The target is a TfoX N-terminal domain-containing protein from Actinomycetes, and the sequence used here may be one domain of a longer protein. The binder is an antibody Fv, one heavy and one light variable domain.

Target sequence: MTAPDSDARALLASRIRALLTTQPNVRERTMFGGVSFMVDERMAVAAGRDGDLLVRTNPDDYQAHLERGAVQAEMGNNRPMGRGWLKVPAAALASESELGFWLEIGLQSGSLRD

Starting design, heavy chain then light chain: VH: EVKLEESGGGLVQPGGSMKLSCAASGFFFELVGIDWVRQSPEKGLEWVAEIEITEVSGAIHYAESVKGRFTVSRDDSKSSVYLQMNSLRAEDTGIYYCSGALRAYWGQGTLVTVSA VL: QVVLTQSPGIMSASPGEKVTITCSASSSVGRMYWFQQKPGTSPKLWIYSTSKLASGVPARFRGSGSGTSYSLTISRMEAEDAATYYCQQLSSDFKTFGGGTKLEIK

Structure prediction before any mutation:
């Protein structure tokens, strides 16, 4: 399934793919609004159309991640997605180390193996 | 297959200059940042510099020990990163690696010897 | 700049022994990375994000820690585990490595 990609979404998805090549349990899926990366059939992260990253998080860590620079994730009609989800603005992802950090959070939170 | 290969090392006198190259093969070069890391018996592994992907920022950062003397650059059309090293000192001696994708990939290293 | 101090610098272990290598940071860091290096080869990413094993790393390895104190543990030493192990932090602009721990087989 293909949906029209923005240049920002496609670039972010390609960067994620390149960084996760050593993760054998990660699968890529095209889903509504973006490209998702799955662990154990649970979405770990997704590339959004503006180059923002959607990240699954442990709700207990939600506030700490907001303080680090993530923001509340929203779905259509500006509805919050709850404390298990964060959005990381594209500007923060210019740093590869920051992208790596958020990918690790999503992978840890999506994994059924800890 | 993704490969990184360093070249350009050799013997140089203190105060001299040398340029190292890191050539990548594979699709991901323009999608990942590249780091230079050096290794010596005295200090072990030492991070030297990084350069981010051009399309996002092209940001460059240096270790304090080399700032002002070393310059990193990248040429995406040649899938290459360069390290221009000036005002070399004996303590710059070591094996220089390039590494990419958050250190998941490493080249074989190139030896730089700074000796009178 | 964050300084990483590894302990011990050198150690030996017999096959089957539990091995613990530590990495202490001069100020708090959020996560630790570990590399294995054998003579004549490049370093390999071994443990990332404190506790996650890189691809192909045997399950006998474990990473743990937080704040200023981190460790790499081998539950049962095997001969192929003899190598030098380096820790690295990425929490600051300076991506500091520890001084290394050389692990030898008895």
């Amino acid at each position: 399934m293909t949906a029209p990609d923005s240049d920002a979404r496609a670039l972010l998805a390609s960067r994620i793919r390149a960084l996760l090549t050593t993760q054998p349990n990660v699968r890529e899926r095209t889903m509504f609004g973006g490209v998702s990366f799955m662990v154990d059939e649970r979405m770990a992260v997704a590339a959004g159309r503006d180059g923002d990253l959607l990240v699954r998080t442990n709700p207990d860590d939600y506030q700490a991640h907001l303080e680090r620079g993530a923001v509340q994730a929203e779905m259509g009609n500006n509805r919050p997605m709850g404390r298990g989800w964060l959005k990381v603005p594209a500007a923060a992802l210019a740093s590869e180390s920051e992208l790596g950090f958020w990918l690790e959070i999503g992978l840890q939170s999506g994994s059924l193996r800890d | 297959e993704v490969k990184l290969e360093e070249s350009g090392g050799g013997l140089v006198q203190p105060g001299g200059s040398m340029k190292l190259s890191c050539a990548a093969s594979g699709f991901f070069f323009e999608l990942v940042g590249i780091d230079w890391v050096r290794q010596s018996p005295e200090k072990g592994l030492e991070w030297v510099a990084e350069i981010e992907i051009t399309e996002v920022s092209g940001a460059i950062h240096y270790a304090e020990s080399v700032k002002g003397r070393f310059t990193v650059s990248r040429d995406d059309s040649k899938s290459s990163v360069y390290l221009q090293m000036n005002s070399l000192r004996a303590e710059d001696t070591g094996i220089y690696y390039c590494s990419g994708a958050l250190r998941a990939y490493w080249g074989q290293g190139t030896l730089v010897t700074v000796s009178a | 700049q964050v300084v990483l101090t590894q302990s011990p610098g050198i150690m030996s272990a017999s096959p089957g022994e539990k091995v613990t290598i530590t990495c202490s940071a001069s100020s708090s860091v959020g996560r630790m990375y570990w590399f294995q290096q054998k003579p004549g080869t490049s370093p390999k990413l071994w443990i990332y994000s404190t506790s996650k094993l890189a691809s192909g790393v045997p399950a006998r390895f474990r990473g743990s820690g937080s704040g200023t104190s981190y460790s790499l543990t081998i539950s049962r030493m095997e001969a192929e585990d003899a190598a030098t192990y380096y820790c690295q932090q990425l929490s600051s602009d300076f991506k500091t490595f520890g001084g290394g721990t050389k692990l030898e087989i008895k």

Residues are counted sequentially along each chain as shown, not by an antibody numbering scheme. The site is mostly helical. One patch runs from Leu11 to Leu19, mixing greasy residues with Arg15. Another runs from Glu96 to Gln108 and includes Phe101 and Glu104. Arg68 sits nearby, and the loop residues Thr21 to Gln23 line an edge. In the starting design, the heavy chain covers the first patch and reaches Glu96, while the light chain sits mainly over Phe101 and Glu104.

Nothing here was measured in a lab: the structures are predicted, and each effect is judged from how a model scores the predicted interface.

### Both chains at once

Can I order heavy Leu31→Ile and Gly33→Ser with light Arg31→Tyr and Tyr48→Glu without worrying about losing binding? In the starting design, heavy Leu31 packs against the target's Ser14, Arg15 and Ala18, and the backbone of heavy Gly33 hydrogen-bonds to Glu96. Light Arg31 pairs its charge with Glu104 and rests on Phe101, though it also sits near the like-charged Arg68. Light Tyr48 hydrogen-bonds to Gln23 and packs on Glu104.

No, binding likely drops, and by a lot. The model finds no placement it trusts, so there are no new contacts to read. One possible contributor is light Glu48, which would put a second negative charge beside Glu104, but four mutations together can't be untangled. The starting design remains the working design.

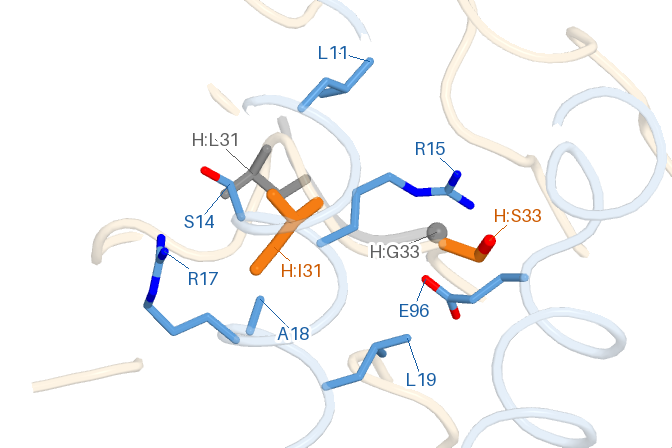
Heavy Leu31→Ile and Gly33→Ser laid onto the earlier pose, with old side chains in gray, new ones in orange, and target residues including Ser14, Arg15, Ala18 and Glu96 in blue. Only one of the repeated predictions is pictured each time, with dashes for its possible hydrogen bonds; only those that persist from model to model count as bonds in the text.

### Heavy position 33

Is the heavy Gly33→Ala variant a stronger binder? Gly33 sits in the first heavy-chain loop, where its backbone hydrogen-bonds to the target's Glu96. It has no side chain to add to that.

Yes, it is predicted to be much stronger, and it becomes the working design. Ala33 keeps the backbone hydrogen bond and now also packs on Glu96. Heavy Leu102 picks up contact with Gly100, while heavy Glu52 is no longer uncomfortably close to Glu96. The likely reason is size: a single methyl group adds contact while staying small.

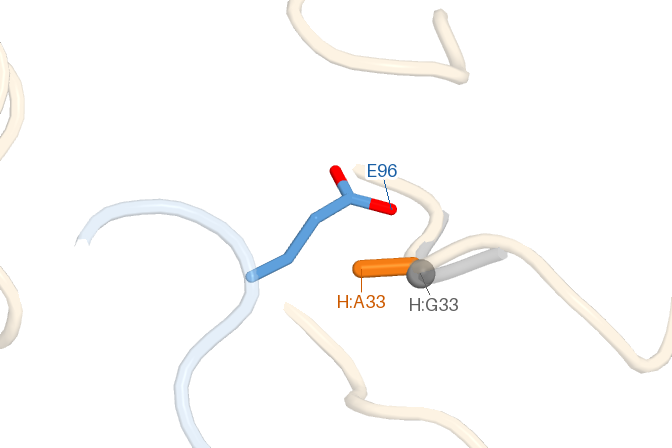
Heavy Gly33→Ala beside the target's Glu96.

### Heavy position 53

Is this binder improved by heavy Ile53→Lys? Ile53, in the second heavy-chain loop, packs its greasy side chain against the target's Arg15.

It appears not; predicted binding worsens sharply. The model no longer settles on a believable arrangement, so what Lys53 would touch is unknown. Charge offers a reasonable explanation: lysine and Arg15 are both positive, so they would tend to repel each other where isoleucine was neutral. The working design keeps Ile53.

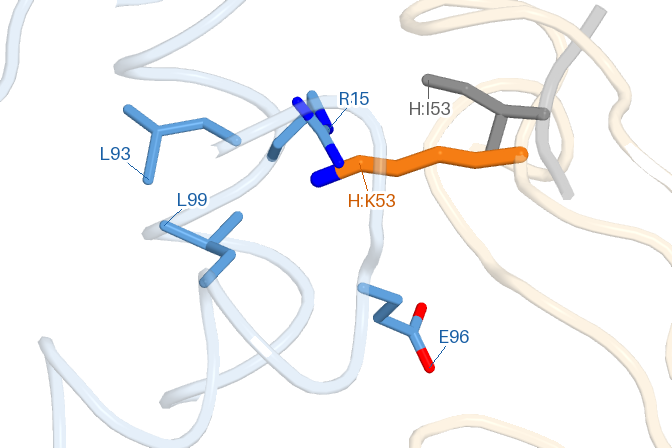
Heavy Ile53→Lys laid onto the earlier pose, near the target's Arg15, Leu93, Glu96 and Leu99.

### Heavy position 102, a polar option

Could I trouble you to assess whether heavy Leu102→Gln turns this binder into a better or a worse binder? Leu102 is in the third heavy-chain loop. It packs on the target's Leu19, Glu96 and Gly100, and its backbone hydrogen-bonds to Glu96.

A much worse binder, by prediction. The interface can't be modelled with confidence, so no replacement contacts can be described. Glutamine is about as long as leucine but polar, and it probably pays a price for sitting against Leu19. Leu102 stays in the working design.

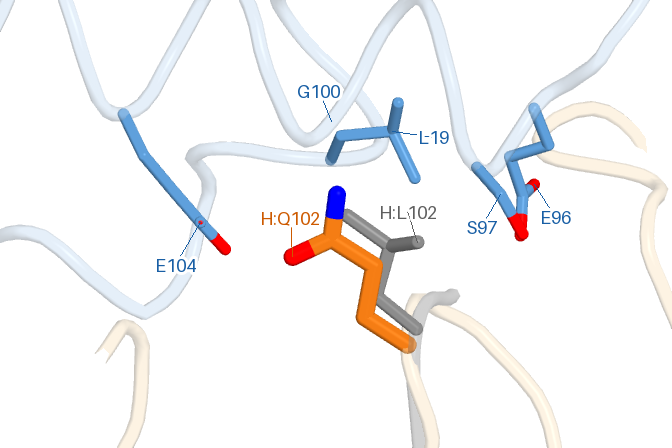
Heavy Leu102→Gln laid onto the earlier pose, near the target's Leu19, Glu96, Ser97, Gly100 and Glu104.

### Heavy position 102, a greasy option

Can I order heavy Leu102→Ile without worrying about losing binding? The same leucine is in play, with its packing on Leu19, Glu96 and Gly100 and its backbone hydrogen bond to Glu96. This time the replacement is equally greasy and has the same number of atoms.

No, binding likely drops, though this is a plain loss rather than a collapse. Ile102 still packs on Leu19 and Glu96, but the contact with Gly100 and the backbone hydrogen bond are gone. Since greasiness is preserved, the different branching of the side chain is the likelier culprit. The working design is unchanged.

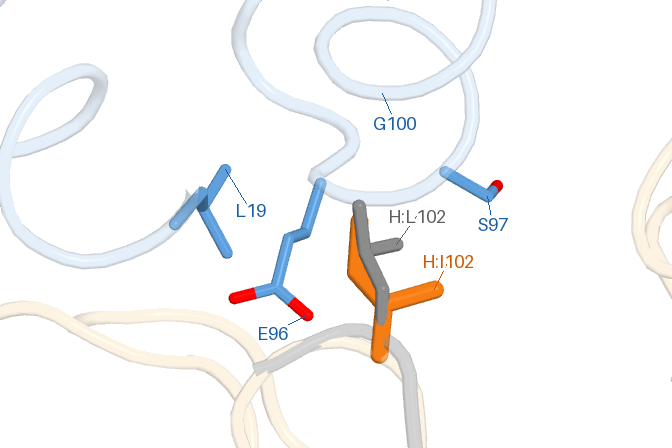
Heavy Leu102→Ile against the target's Leu19, Glu96, Ser97 and Gly100.

### Three heavy mutations and one light

Is the variant with heavy Leu31→Ile, Ile53→Val and Ala101→Tyr plus light Arg31→Gln a stronger binder? In the working design, heavy Leu31 packs on the target's Ser14 and Ala18, and heavy Ile53 on Arg15. Heavy Ala101 only grazes Leu19 and Glu96. Light Arg31 packs on Phe101 and forms a salt bridge with Glu104.

No, it's predicted to be a far weaker binder. The model gives no dependable pose, so the new contacts stay unknown. Glutamine is uncharged and can't replace the salt bridge to Glu104, which may contribute, but no single mutation can be blamed. The working design carries on as before.

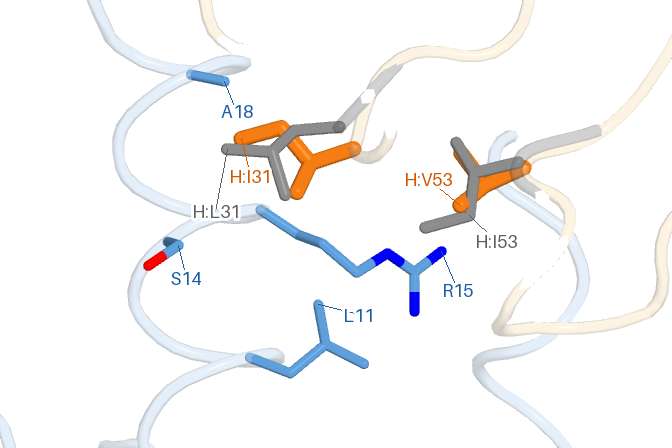
Heavy Leu31→Ile and Ile53→Val laid onto the earlier pose, near the target's Leu11, Ser14, Arg15 and Ala18.

### Heavy 33 and 105, light 31 and 95

Is this binder improved by heavy Ala33→His and Tyr105→Asn with light Arg31→Leu and Lys95→Gln? Heavy Ala33 holds Glu96 through its backbone and packs on it, while heavy Tyr105 hydrogen-bonds to the target's Thr21. Light Arg31 bridges to Glu104 and packs on Phe101, and light Lys95 just brushes Ser97.

It appears not; predicted binding worsens greatly. Again the modelled interface is too uncertain to read. Histidine is much bulkier than alanine and may not fit so close to Glu96, but the other three mutations could matter as much. None of them is kept.

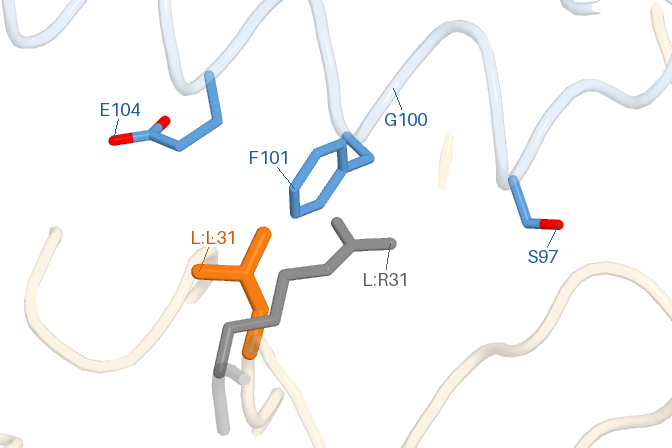
Light Arg31→Leu near the target's Ser97, Gly100, Phe101 and Glu104.

### Heavy 33 and 105, light 31 and 48

Could I trouble you to assess whether heavy Ala33→Lys and Tyr105→Ser with light Arg31→Met and Tyr48→Asn turn this binder into a better or a worse binder? Heavy Ala33 and Tyr105 contact Glu96 and Thr21 as before, and light Arg31 still engages Phe101 and Glu104. Light Tyr48, a framework residue, hydrogen-bonds to the target's Gln23.

A far worse binder, the model expects, with no trustworthy pose to show where the new side chains go. Serine and asparagine are both much smaller than the tyrosines they replace, so lost reach is a fair guess, though the combination hides each mutation's share. The working design stands.

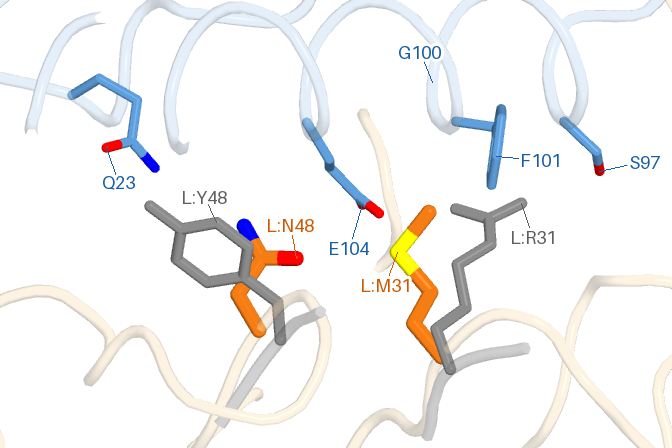
Light Arg31→Met and Tyr48→Asn laid onto the earlier pose, near the target's Gln23, Ser97, Gly100, Phe101 and Glu104.

### Heavy position 55

Can I order heavy Glu55→Pro without worrying about losing binding? Glu55 is in the second heavy-chain loop and packs on the target's Leu11. Its negative charge has no partner there.

Yes, binding should hold steady. Pro55 packs on Leu11 just as Glu55 did. The charge seems to contribute little, presumably because a greasy leucine offers it nothing to pair with. With no predicted gain, the mutation isn't carried forward, and the working design keeps Glu55.

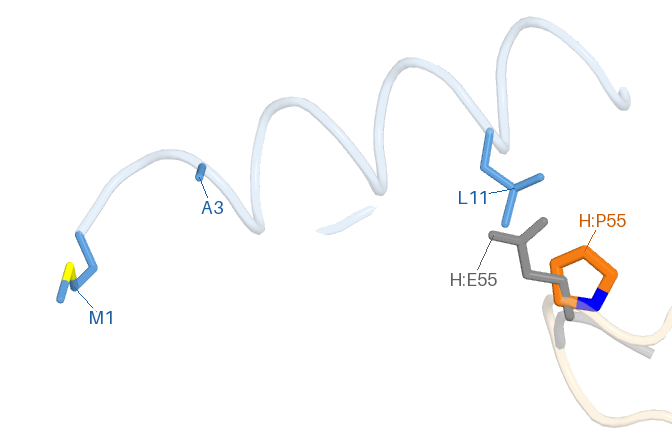
Heavy Glu55→Pro near the target's Met1, Ala3 and Leu11.

### Light position 95

Is the light Lys95→Thr variant a stronger binder? Lys95, in the third light-chain loop, makes only slight contact with the target's Ser97.

No, it's predicted to be a much weaker binder, and the model can't place it reliably. So large a loss isn't explained by so small a contact. Threonine is shorter and lacks lysine's positive charge, but which of those matters, if either, is unclear. Lys95 stays.

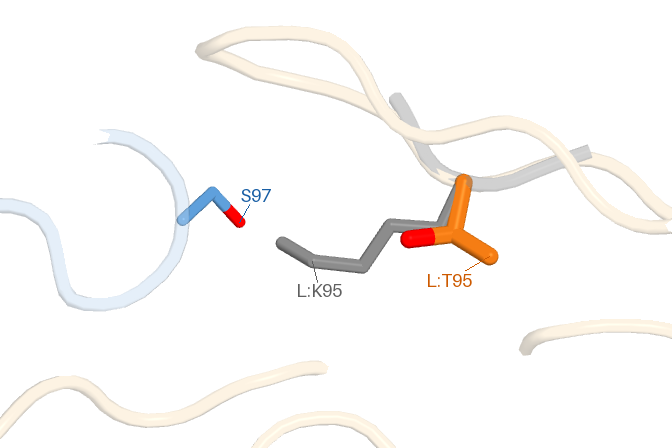
Light Lys95→Thr laid onto the earlier pose, near the target's Ser97.

### Light position 30

Is this binder improved by light Gly30→Asp? Gly30 is in the first light-chain loop, next to Arg31, and has no steady contact with the target.

It appears so: predicted binding is better, and this becomes the working design. Asp30 forms a salt bridge with the target's Arg68 and packs on Phe101. Light Leu90 also gains a backbone hydrogen bond to Ser97. The likely reason is simple charge pairing, with a negative side chain placed near a positive one.

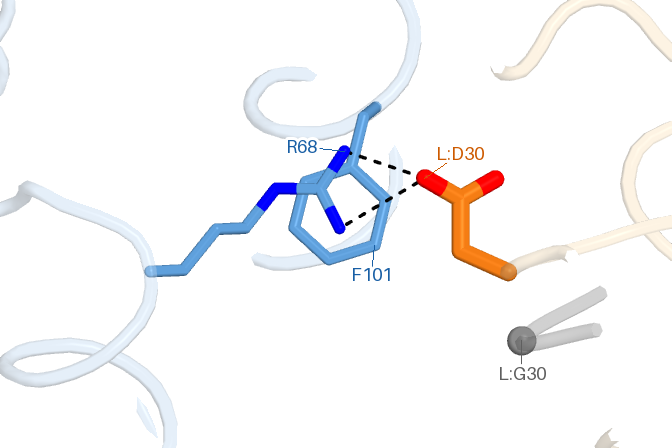
Light Gly30→Asp near the target's Arg68 and Phe101.

### Three more heavy positions and light 52

Could I trouble you to assess whether heavy Phe28→Ala, Glu55→Ala and Ala101→Val with light Lys52→Asn turn this binder into a better or a worse binder? Heavy Phe28 has no steady contact, Glu55 packs on the target's Leu11, and Ala101 grazes Leu19 and Glu96. Light Lys52 does more, packing on Glu104 and Gln108 and forming a salt bridge with Glu104.

A better binder, by prediction, and all four mutations enter the working design. Val101 now packs on Leu19, Ala55 keeps Leu11, Ala28 lightly touches Ala18, and light Tyr48 packs on Glu104. There are losses too: the Lys52 salt bridge, and hydrogen bonds from heavy Leu102, heavy Tyr105 and light Leu90. Valine's extra greasy bulk against Leu19 may help, but the contacts don't settle which mutation drives the gain.

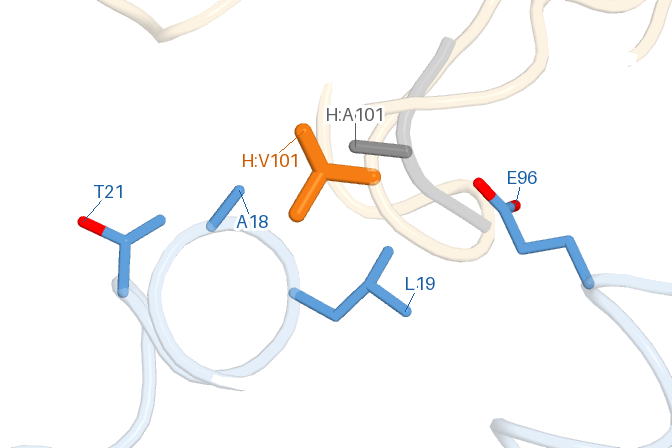
Heavy Ala101→Val near the target's Ala18, Leu19, Thr21 and Glu96.

### Heavy 31, 53 and 55, light 30

Can I order heavy Leu31→Ala, Ile53→Pro and Ala55→Asp with light Asp30→Gly without worrying about losing binding? Heavy Leu31 packs on the target's Ser14 and Ala18, Ile53 on Arg15, and Ala55 on Leu11. Light Asp30 bridges to Arg68 and packs on Phe101.

No, binding likely drops severely. The modelled binder shifts on the target: heavy Ala31 and Pro53 only graze Arg83, while heavy Asp55 and light Gly30 touch nothing steadily. Smaller side chains at 31 and 53 probably leave less greasy surface to hold the original position, but the four effects can't be separated. The working design is kept.

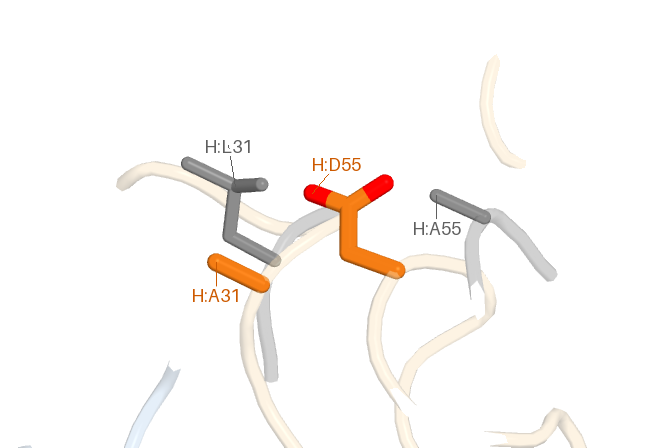
Heavy Leu31→Ala and Ala55→Asp, with the old binder laid onto the new pose and no target residue close enough to be drawn.

### Heavy position 33 again

Is the heavy Ala33→Pro variant a stronger binder? Ala33 hydrogen-bonds to the target's Glu96 through its backbone and packs on it.

No, it's predicted to be a weaker binder. Pro33 still packs on Glu96 but loses the backbone hydrogen bond. Heavy Arg103 and light Lys95 gain salt bridges with Glu96, and heavy Ala104 packs on Thr22. Against that, heavy Leu102 leaves Gly100, and light Tyr48 and Ser49 lose hydrogen bonds to Gln23 and Glu104. Proline's ring restricts the backbone, which may be why the new contacts don't make up the difference. Ala33 remains.

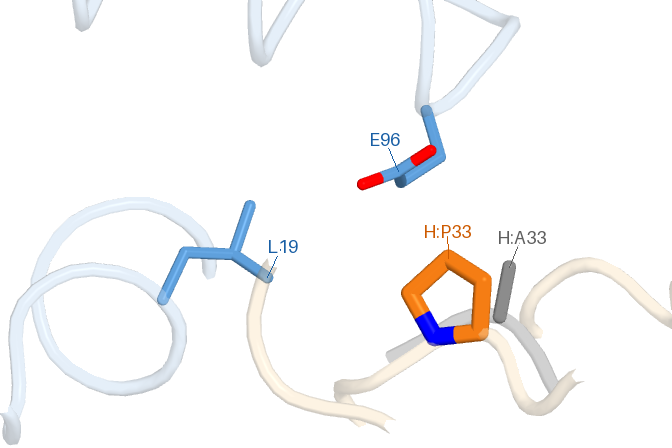
Heavy Ala33→Pro near the target's Leu19 and Glu96.

### Light position 33

Is this binder improved by light Tyr33→Phe? Tyr33, in the first light-chain loop, hydrogen-bonds to the target's Glu104. Phenylalanine keeps the ring but has no hydroxyl.

It appears not; the prediction barely changes. Phe33 has no steady target contact, while heavy Leu31 gains packing on Arg15 and light Arg31 a hydrogen bond to Ser97. Those gains may offset the lost hydrogen bond. The mutation isn't adopted.

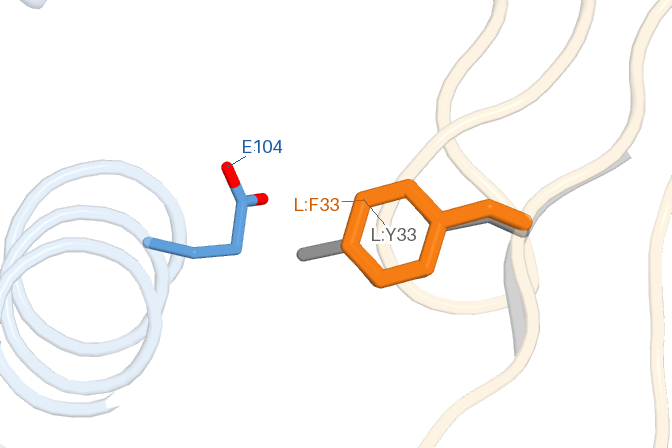
Light Tyr33→Phe near the target's Glu104.

### The design that comes out ahead

The best prediction belongs to the design with heavy Phe28→Ala, Gly33→Ala, Glu55→Ala and Ala101→Val, and light Gly30→Asp and Lys52→Asn. It is predicted to be far better than the start, with a confidently modelled interface.

Final design, heavy chain then light chain: VH: EVKLEESGGGLVQPGGSMKLSCAASGFAFELVAIDWVRQSPEKGLEWVAEIEITAVSGAIHYAESVKGRFTVSRDDSKSSVYLQMNSLRAEDTGIYYCSGVLRAYWGQGTLVTVSA VL: QVVLTQSPGIMSASPGEKVTITCSASSSVDRMYWFQQKPGTSPKLWIYSTSNLASGVPARFRGSGSGTSYSLTISRMEAEDAATYYCQQLSSDFKTFGGGTKLEIK

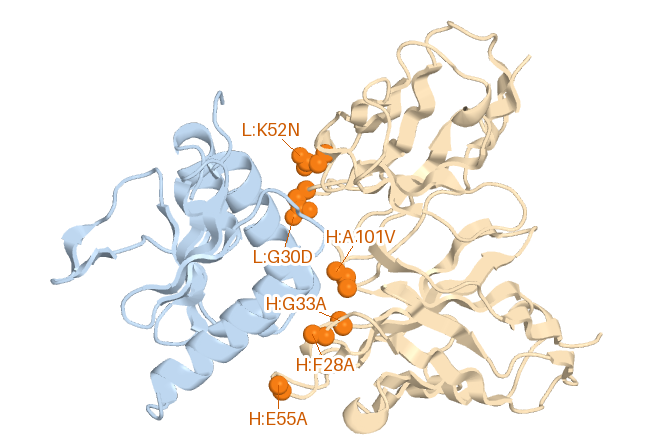
The whole final complex, with the target in pale blue, the binder in pale orange, and the side chains that differ from the start as orange spheres.

### What this target wants from a binder

On the heavy chain, the predictions favor a small residue at 33, beside Glu96. Alanine beats glycine and proline in direct comparisons; serine, histidine and lysine appear only in failing combinations. Position 102 favors leucine, since both glutamine and isoleucine lose ground on their own. Position 53 favors a greasy side chain over lysine near Arg15, with valine and proline untested alone. Leu31 is worth keeping, though its replacements were never isolated. Position 55 is tolerant: proline matches glutamate, and alanine sits in the best design. Valine at 101 is promising but unproven by itself.

On the light chain, the predictions favor aspartate at 30, where it can pair with Arg68, and lysine at 95, for reasons the contacts don't reveal. Arg31 suits Glu104 and Phe101, and every combination that replaces it fares far worse, though never in isolation. The same caution applies to Tyr48. At 33, losing the hydroxyl costs little. Above all, avoid adding positive charge near Arg15, or polar side chains against Leu19.